Our starting design is a nanobody set against a bacterial addiction module toxin of the HicA family. Everything we will see, structures and outcomes alike, is predicted by a model and has not been verified by experiment.

Target: MARITPIHWRKLLKIFQAEACILVGQTGDHLELKKAGAKRRIVIPKYRDIPVFIIENNLKTAGISRKRYFELQQKV

Starting nanobody: QVQLQESGGGSVQAGGSLKLSCAASGRDFYTEPMGWFRQAPGQDREFVATILRVGVTRYADSVKGRFTISRDNAKNTGYLQMNSLKPEDTAVYYCAAVVFRLDDPDRPYLYWGQGTQVTVSS

The two are predicted to dock like this:
């Protein structure tokens, strides 16, 4: 099973944008995205290497499976 | 300053087609993504479609199979081909794009066009 590893915030932003997560704001060093049907906003910190637990929490919030995440990572 | 300008709206009979355009103008920028939203009278603005520079797309379920989003990266222009239009597609359509300025690439901003009216009559 492939493991999620830290990635740059711009790469993560592209992955979520491909899933129709829409940039709606910035607060300090974080981006805020919204996806229709999600109960909470998705928060992406502007880190060079985003920690895995943040990526996993964002995937849960956006309803994105691990399989879909890895597919998108190849495309963006 | 970057500006988004929609065009191609109008009135059409049900079953007809329209093609919307969204031109992003300015200097030293790129967009990622470009997308379309719509707002019908008395409703919240809703997502229609989005496209990345590499061509990855996503559509709202209500328009899948009828609408096609595309973009021309060299012209900084996005398109929405709308086929098999229905009266419920009547709305103001807004272009949206996330803009990265080359002089401040760590601060992307969401920009909106002013909207173009699409009216579908039975």
């Amino acid at each position: 099973m492939a493991r999620i590893t830290p990635i740059h915030w711009r790469k993560l932003l592209k992955i979520f944008q491909a899933e129709a997560c829409i940039l709606v704001g910035q607060t300090g060093d974080h981006l805020e995205l919204k996806k229709a049907g999600a109960k909470r906003r998705i928060v992406i910190p502007k880190y060079r290497d985003i920690p895995v637990f943040i990526i996993e929490n964002n995937l849960k919030t956006a309803g994105i499976s691990r399989k879909r995440y890895f597919e998108l990572q190849q495309k963006v | 300053q970057v500006q988004l300008q929609e065009s191609g709206g109008g009135s059409v009979q049900a079953g007809g087609s329209l093609k919307l355009s969204c031109a992003a103008s300015g200097r030293d920028f790129y967009t990622e993504p470009m997308g379309w939203f719509r707002q019908a009278p008395g409703q919240d603005r809703e997502f229609v479609a989005t496209i990345l520079r590499v061509g990855v797309t996503r559509y709202a379920d209500s328009v899948k199979g009828r609408f096609t989003i595309s973009r021309d990266n060299a012209k900084n222009t996005g398109y929405l081909q709308m086929n098999s239009l229905k009266p419920e597609d009547t709305a103001v359509y807004y272009c949206a794009a996330v803009v990265f300025r080359l002089d401040d690439p760590d601060r992307p901003y969401l920009y909106w066009g002013q909207g173009t009216q699409v009216t579908v009559s039975s």

We number sequentially along each chain, without an antibody scheme. The nanobody's CDR3 loop lies against the target's Trp9, Arg10 and Leu23, CDR1 meets helical Lys14 and Gln17, and CDR2 reaches Ala18, Glu19 and Lys75. Framework residues Phe37 and Phe47 rest on the target's Ile22 and Ala20. Every replacement is in the nanobody.

## Positions 98 and 109

We begin in CDR3 with valine 98 to threonine and tyrosine 109 to glutamine. Val98 packs against the target's Leu23, while Tyr109 only grazes Leu23 and Gln26. Versus the start, this variant is probably the stronger binder, and we keep both replacements.

Thr98 hydrogen-bonds to the target's Gln17, which loses its bond to the backbone of binder Glu32. Gln109 stays peripheral. Threonine's hydroxyl plausibly suits the nearby amide, though we cannot separate the two changes.

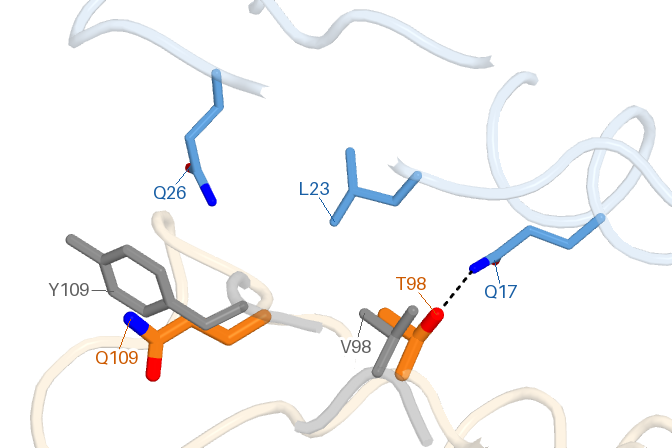
Valine 98 to threonine and tyrosine 109 to glutamine, with old side chains gray, new ones orange, and target Gln17, Leu23 and Gln26 blue. Only one of the repeated predictions is pictured each time, with dashes for its possible hydrogen bonds; the text counts only contacts that most of the models share.

## Position 100

Next comes phenylalanine 100 to tyrosine, where the CDR3 ring just brushes the target's Arg10 and Leu13. The target is predicted to be bound better than by the best design so far, so Tyr100 stays.

It packs against Arg10, although binder Pro108 loses touch with Leu23 and Leu31. A more polar ring may be a better neighbor for arginine.

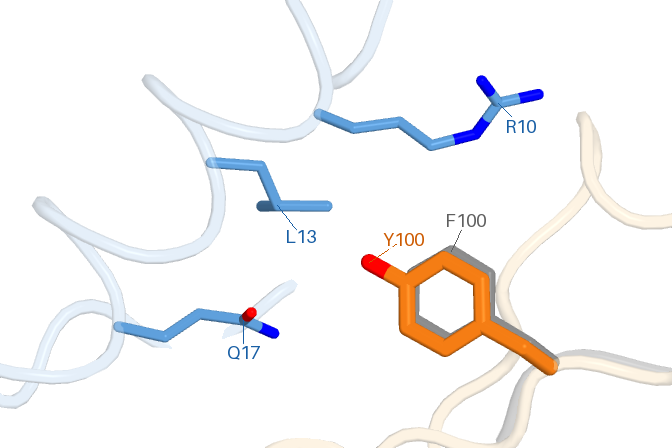
Phenylalanine 100 to tyrosine, near target Arg10, Leu13 and Gln17.

## Positions 52 and 105

Now take leucine 52 to tyrosine and proline 105 to valine. Leu52, in CDR2, rests on the target's Lys14 and Ala18, and the CDR3 backbone at Pro105 hydrogen-bonds to Arg10. The pair renders the binder far less sticky in the model, and we drop it.

No reliable pose emerges. Tyrosine may crowd the helix, or the loop may need proline's rigidity.

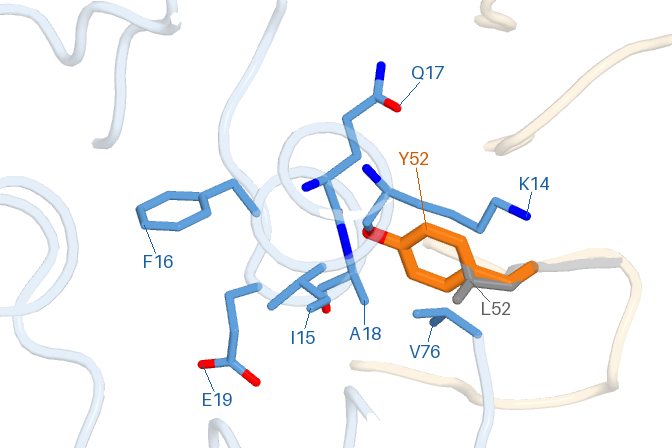
Leucine 52 to tyrosine, overlaid on the earlier pose near target Lys14, Ala18 and Val76.

## Positions 105 and 110

This variant combines proline 105 to asparagine, at that Arg10 bond, with leucine 110 to isoleucine, where CDR3 skims the target's Ile22 and Leu23. Predicted recognition is far poorer, so neither stays.

Asn105 only grazes Trp9 and Arg10, while Ile110 remains marginal. The lost backbone bond is a likely cost, despite new CDR2 contacts with Lys75 and Arg68.

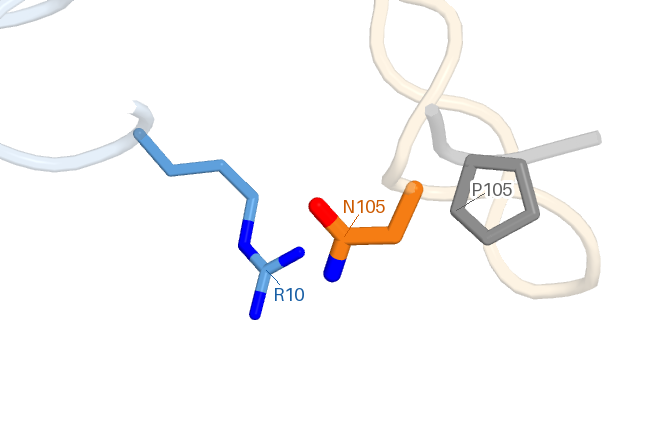
Proline 105 to asparagine, beside target Arg10.

## Positions 58 and 106

Consider arginine 58 to tyrosine and aspartate 106 to isoleucine. Arg58, in CDR2, forms a salt bridge with the target's Glu19, close to positive Lys35. Asp106, in CDR3, bridges to Arg10, packs on Trp9 and makes a backbone hydrogen bond to Lys46. The computed bond with the target is weaker, and we set this aside.

The pose shifts, leaving Tyr58 on Ala20 and Ile106 on Arg10. Packing apparently cannot make up for two salt bridges.

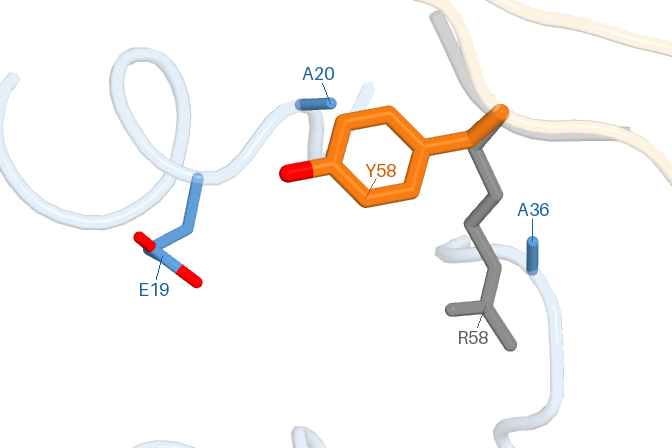
Arginine 58 to tyrosine near target Glu19 and Ala20, with the old binder overlaid on the new pose.

## Positions 54 and 58

Here arginine 58 to tyrosine, at the Glu19 bridge, accompanies valine 54 to isoleucine, where CDR2 lightly touches the target's Lys75. Versus the best design so far, this is probably a much weaker binder, and we discard it.

Ile54 packs against Lys75, and Tyr58 against Ala18, Arg68 and Leu72. Both tyrosine variants lose the Glu19 bridge, suggesting that charge matters here.

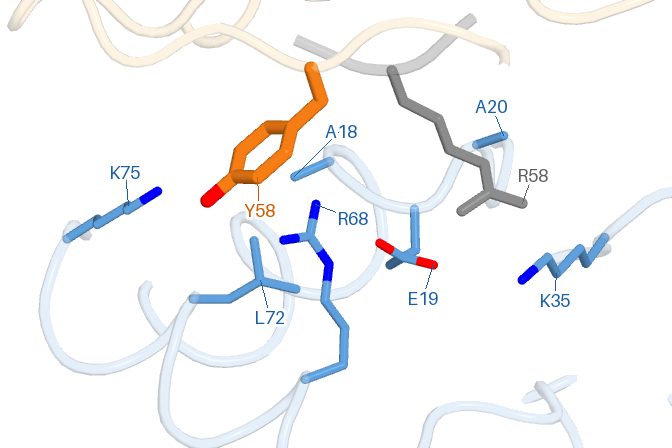
Arginine 58 to tyrosine, among target Ala18, Glu19, Arg68 and Leu72.

## Positions 109 and 110

We turn to glutamine 109 to tyrosine and leucine 110 to proline, both at the fringe of the target's Leu23. The target is expected to be bound far worse, so we keep neither.

The model finds no convincing pose. Since the starting design accommodates Tyr109, suspicion falls on proline distorting the backbone.

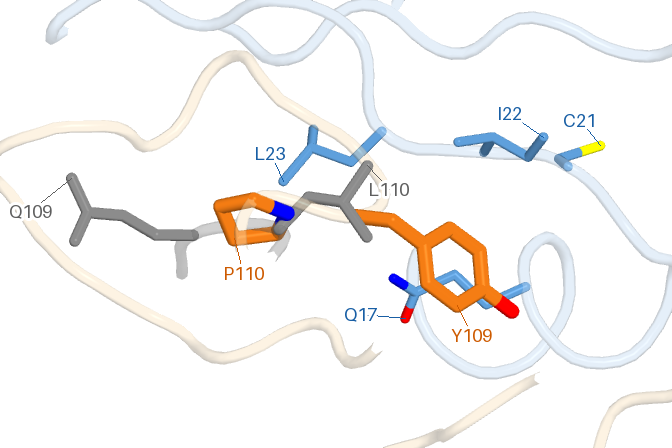
Glutamine 109 to tyrosine and leucine 110 to proline, overlaid on the earlier pose near target Ile22 and Leu23.

## Positions 52 and 100

With leucine 52 to isoleucine and tyrosine 100 to alanine, we alter contacts with the target's Lys14 and Ala18, and with Arg10. This makes the modelled binder much less sticky, and both are dropped.

Its placement is uncertain. Alanine removes the ring beside Arg10, and isoleucine's earlier branching may fit the helix poorly.

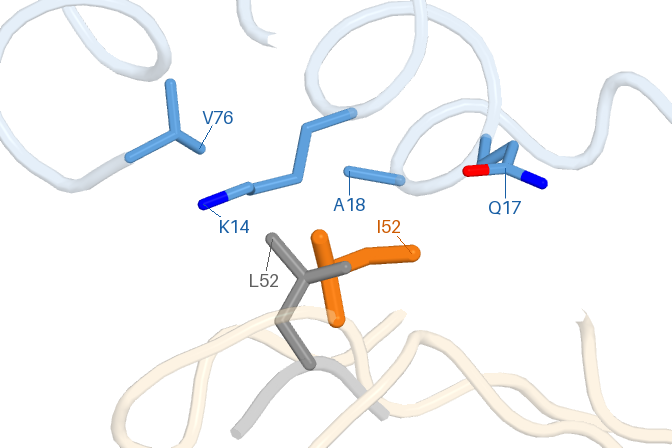
Leucine 52 to isoleucine, overlaid on the earlier pose near target Lys14 and Ala18.

## Positions 33 and 106

Next are proline 33 to arginine, where CDR1 rests on the target's Gln17, and aspartate 106 to glutamate, at the Arg10 bridge. Predicted recognition falls sharply, and we leave both behind.

No dependable pose results. Glutamate keeps the charge but may overreach, while arginine brings positive charge toward a helix already carrying Lys14.

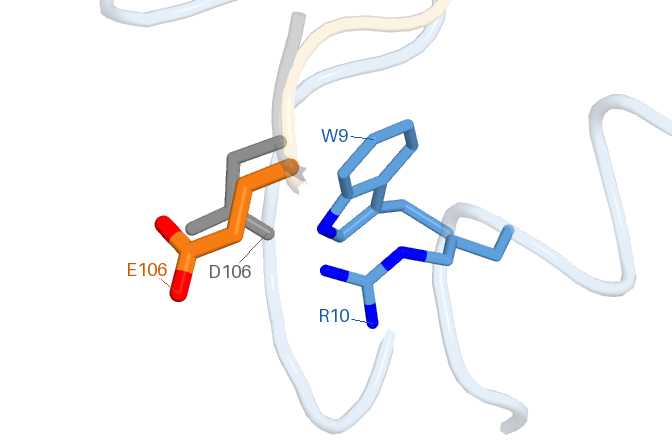
Aspartate 106 to glutamate, overlaid on the earlier pose near target Trp9 and Arg10.

## Positions 52 and 106

Now leucine 52 to isoleucine, against the target's Lys14 and Ala18, joins aspartate 106 to threonine, against Trp9, Arg10 and Lys46. The computed bond is far weaker, so neither is retained.

Ile52 keeps only Ala18, and Thr106 only the backbone bond to Lys46. Lost packing and the missing salt bridge could both contribute.

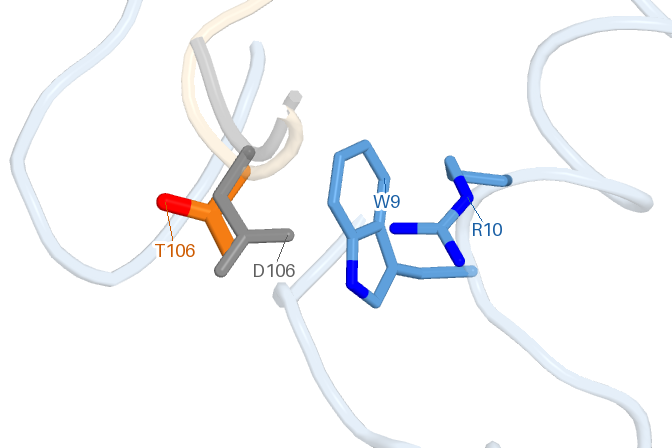
Aspartate 106 to threonine, beside target Trp9 and Arg10.

## Positions 58 and 100

Take arginine 58 to lysine, at the target's Glu19, with tyrosine 100 to arginine, at its Arg10. This is probably a far weaker binder than the best design so far, and we drop it.

The model cannot place it confidently. Lysine preserves its charge, whereas Arg100 would face another arginine, making repulsion the likelier explanation.

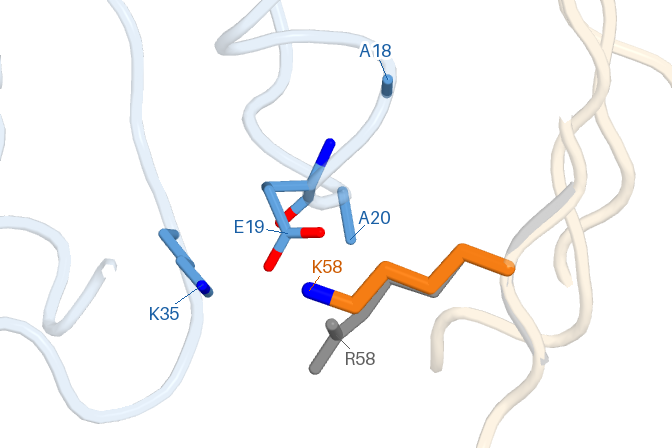
Arginine 58 to lysine, overlaid on the earlier pose near target Glu19 and Lys35.

## Positions 33 and 98

Proline 33 to leucine and threonine 98 to glutamate change two partners of the target's Gln17, one packing and one hydrogen-bonding. The target is predicted to be bound much less well, so both go.

There is no trustworthy pose. Glutamate may be too long and too charged for threonine's place.

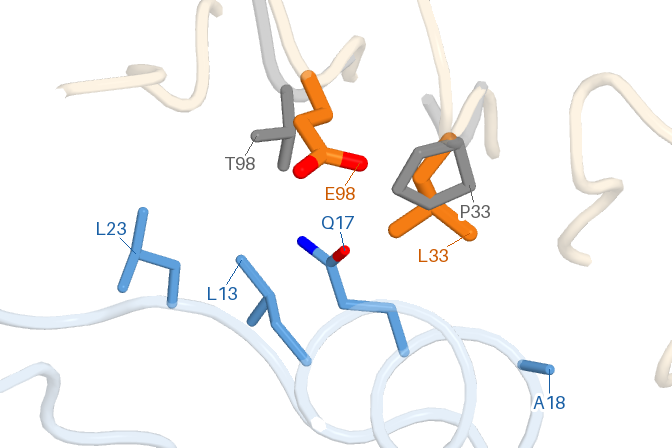
Threonine 98 to glutamate and proline 33 to leucine, overlaid on the earlier pose around target Gln17.

## Positions 106 and 108

In CDR3, we pair aspartate 106 to histidine, at the Arg10 bridge, with proline 108 to isoleucine. Pro108 lies on the target's Trp9 and Leu13, its backbone bonded to Gln26. Modelled stickiness drops steeply, and we keep neither.

His106 retains only Trp9. Ile108 keeps the Gln26 bond but packs against Leu23 and Leu31 instead. Again, the missing negative charge is a plausible cost.

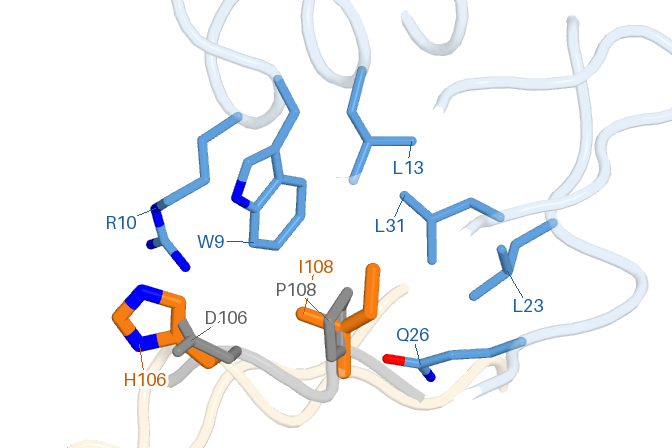
Proline 108 to isoleucine and aspartate 106 to histidine, near target Trp9, Arg10, Leu23 and Leu31.

## Positions 33 and 110

Here we have proline 33 to asparagine, at the target's Gln17, and leucine 110 to tyrosine, at the edge of Ile22 and Leu23. Predicted recognition is much poorer, and the variant is discarded.

The nanobody docks differently, with Asn33 on the target's Phe53 and Tyr110 among His30, Val43, Pro45, Phe53 and Ile54. These contacts belong to another pose and do not explain the decline.

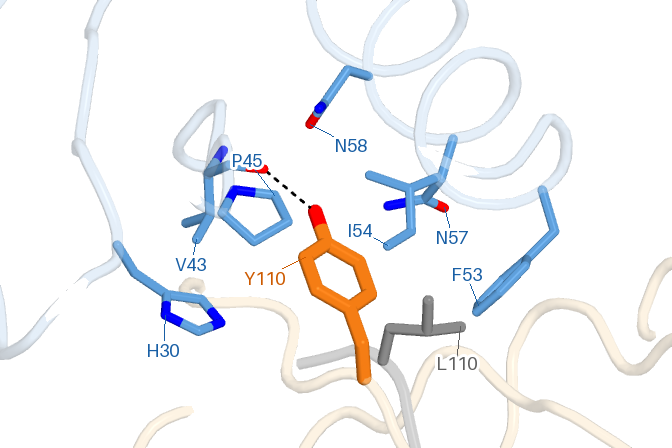
Leucine 110 to tyrosine near target His30, Val43 and Phe53, with the old binder overlaid on the new pose.

## Positions 33 and 52

Proline 33 to leucine, at the target's Gln17, now comes with leucine 52 to alanine, at Lys14 and Ala18. The computed bond is weaker than in the best design so far, which we retain.

Leu33 still packs against Gln17, but Ala52 reaches only Ala18. Alanine is probably too short, even though its CDR2 neighbors pick up contacts with Ala18 and Ala20.

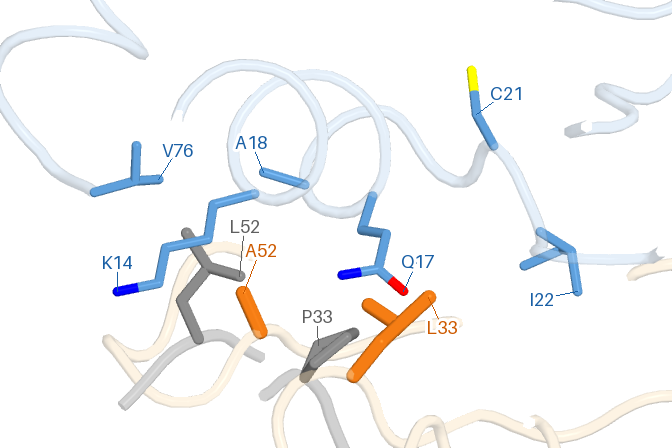
Leucine 52 to alanine and proline 33 to leucine, near target Lys14, Gln17 and Ala18.

## Positions 33 and 58

Consider proline 33 to tryptophan, at the target's Gln17, with arginine 58 to lysine, at Glu19. Versus the best design so far, this is probably the stronger binder, and we keep both.

Trp33 packs against Gln17 and hydrogen-bonds to its backbone, which proline cannot do. Lys58 preserves the salt bridge without the close approach to the target's Lys35. Binder Leu52 also gains Val76, and Pro108 regains Leu23 and Leu31. Either replacement could be responsible.

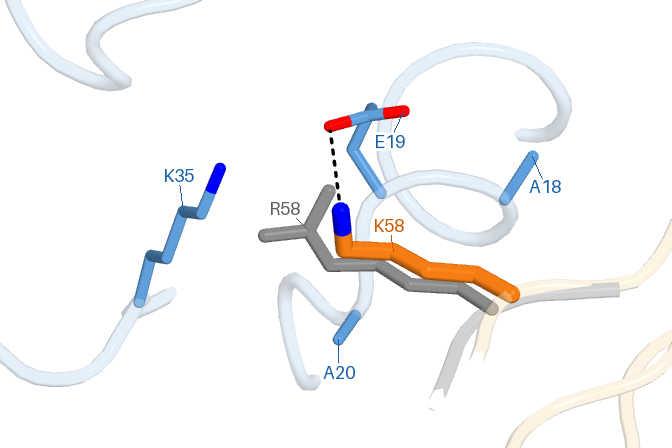
Arginine 58 to lysine, near target Glu19 and Lys35.

## What this target wants

That last variant is the best overall, with a confidently modelled interface and far better predicted binding than the start. It carries Trp33, Lys58, Thr98, Tyr100 and Gln109.

Final nanobody: QVQLQESGGGSVQAGGSLKLSCAASGRDFYTEWMGWFRQAPGQDREFVATILRVGVTKYADSVKGRFTISRDNAKNTGYLQMNSLKPEDTAVYYCAATVYRLDDPDRPQLYWGQGTQVTVSS

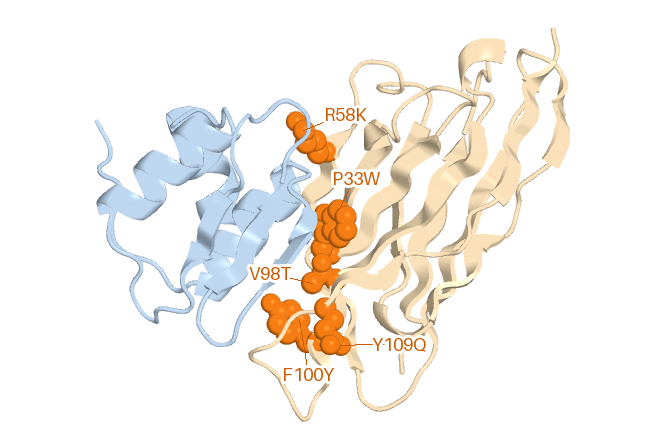
The final complex, target pale blue and binder pale orange, with side chains that differ from the start as orange spheres.

The predictions favor two salt bridges: a short acid at binder position 106 for the target's Arg10, and a positive side chain at 58 for Glu19. They favor hydrogen-bonding partners for Gln17, with tryptophan at 33 and threonine at 98. Leucine at 52 covers the helix, Pro108 fits among Trp9 and the target's leucines, and framework phenylalanines rest on Ala20 and Ile22. Tyrosine at 100 has the only isolated gain, although its Arg10 packing is not evident in the final model.

They disfavor trading either salt bridge for packing, shrinking or reshaping Leu52, placing positive charge at 100, and disturbing the CDR3 prolines or Leu110. Those warnings come from paired replacements, so the blame on any single position remains an inference.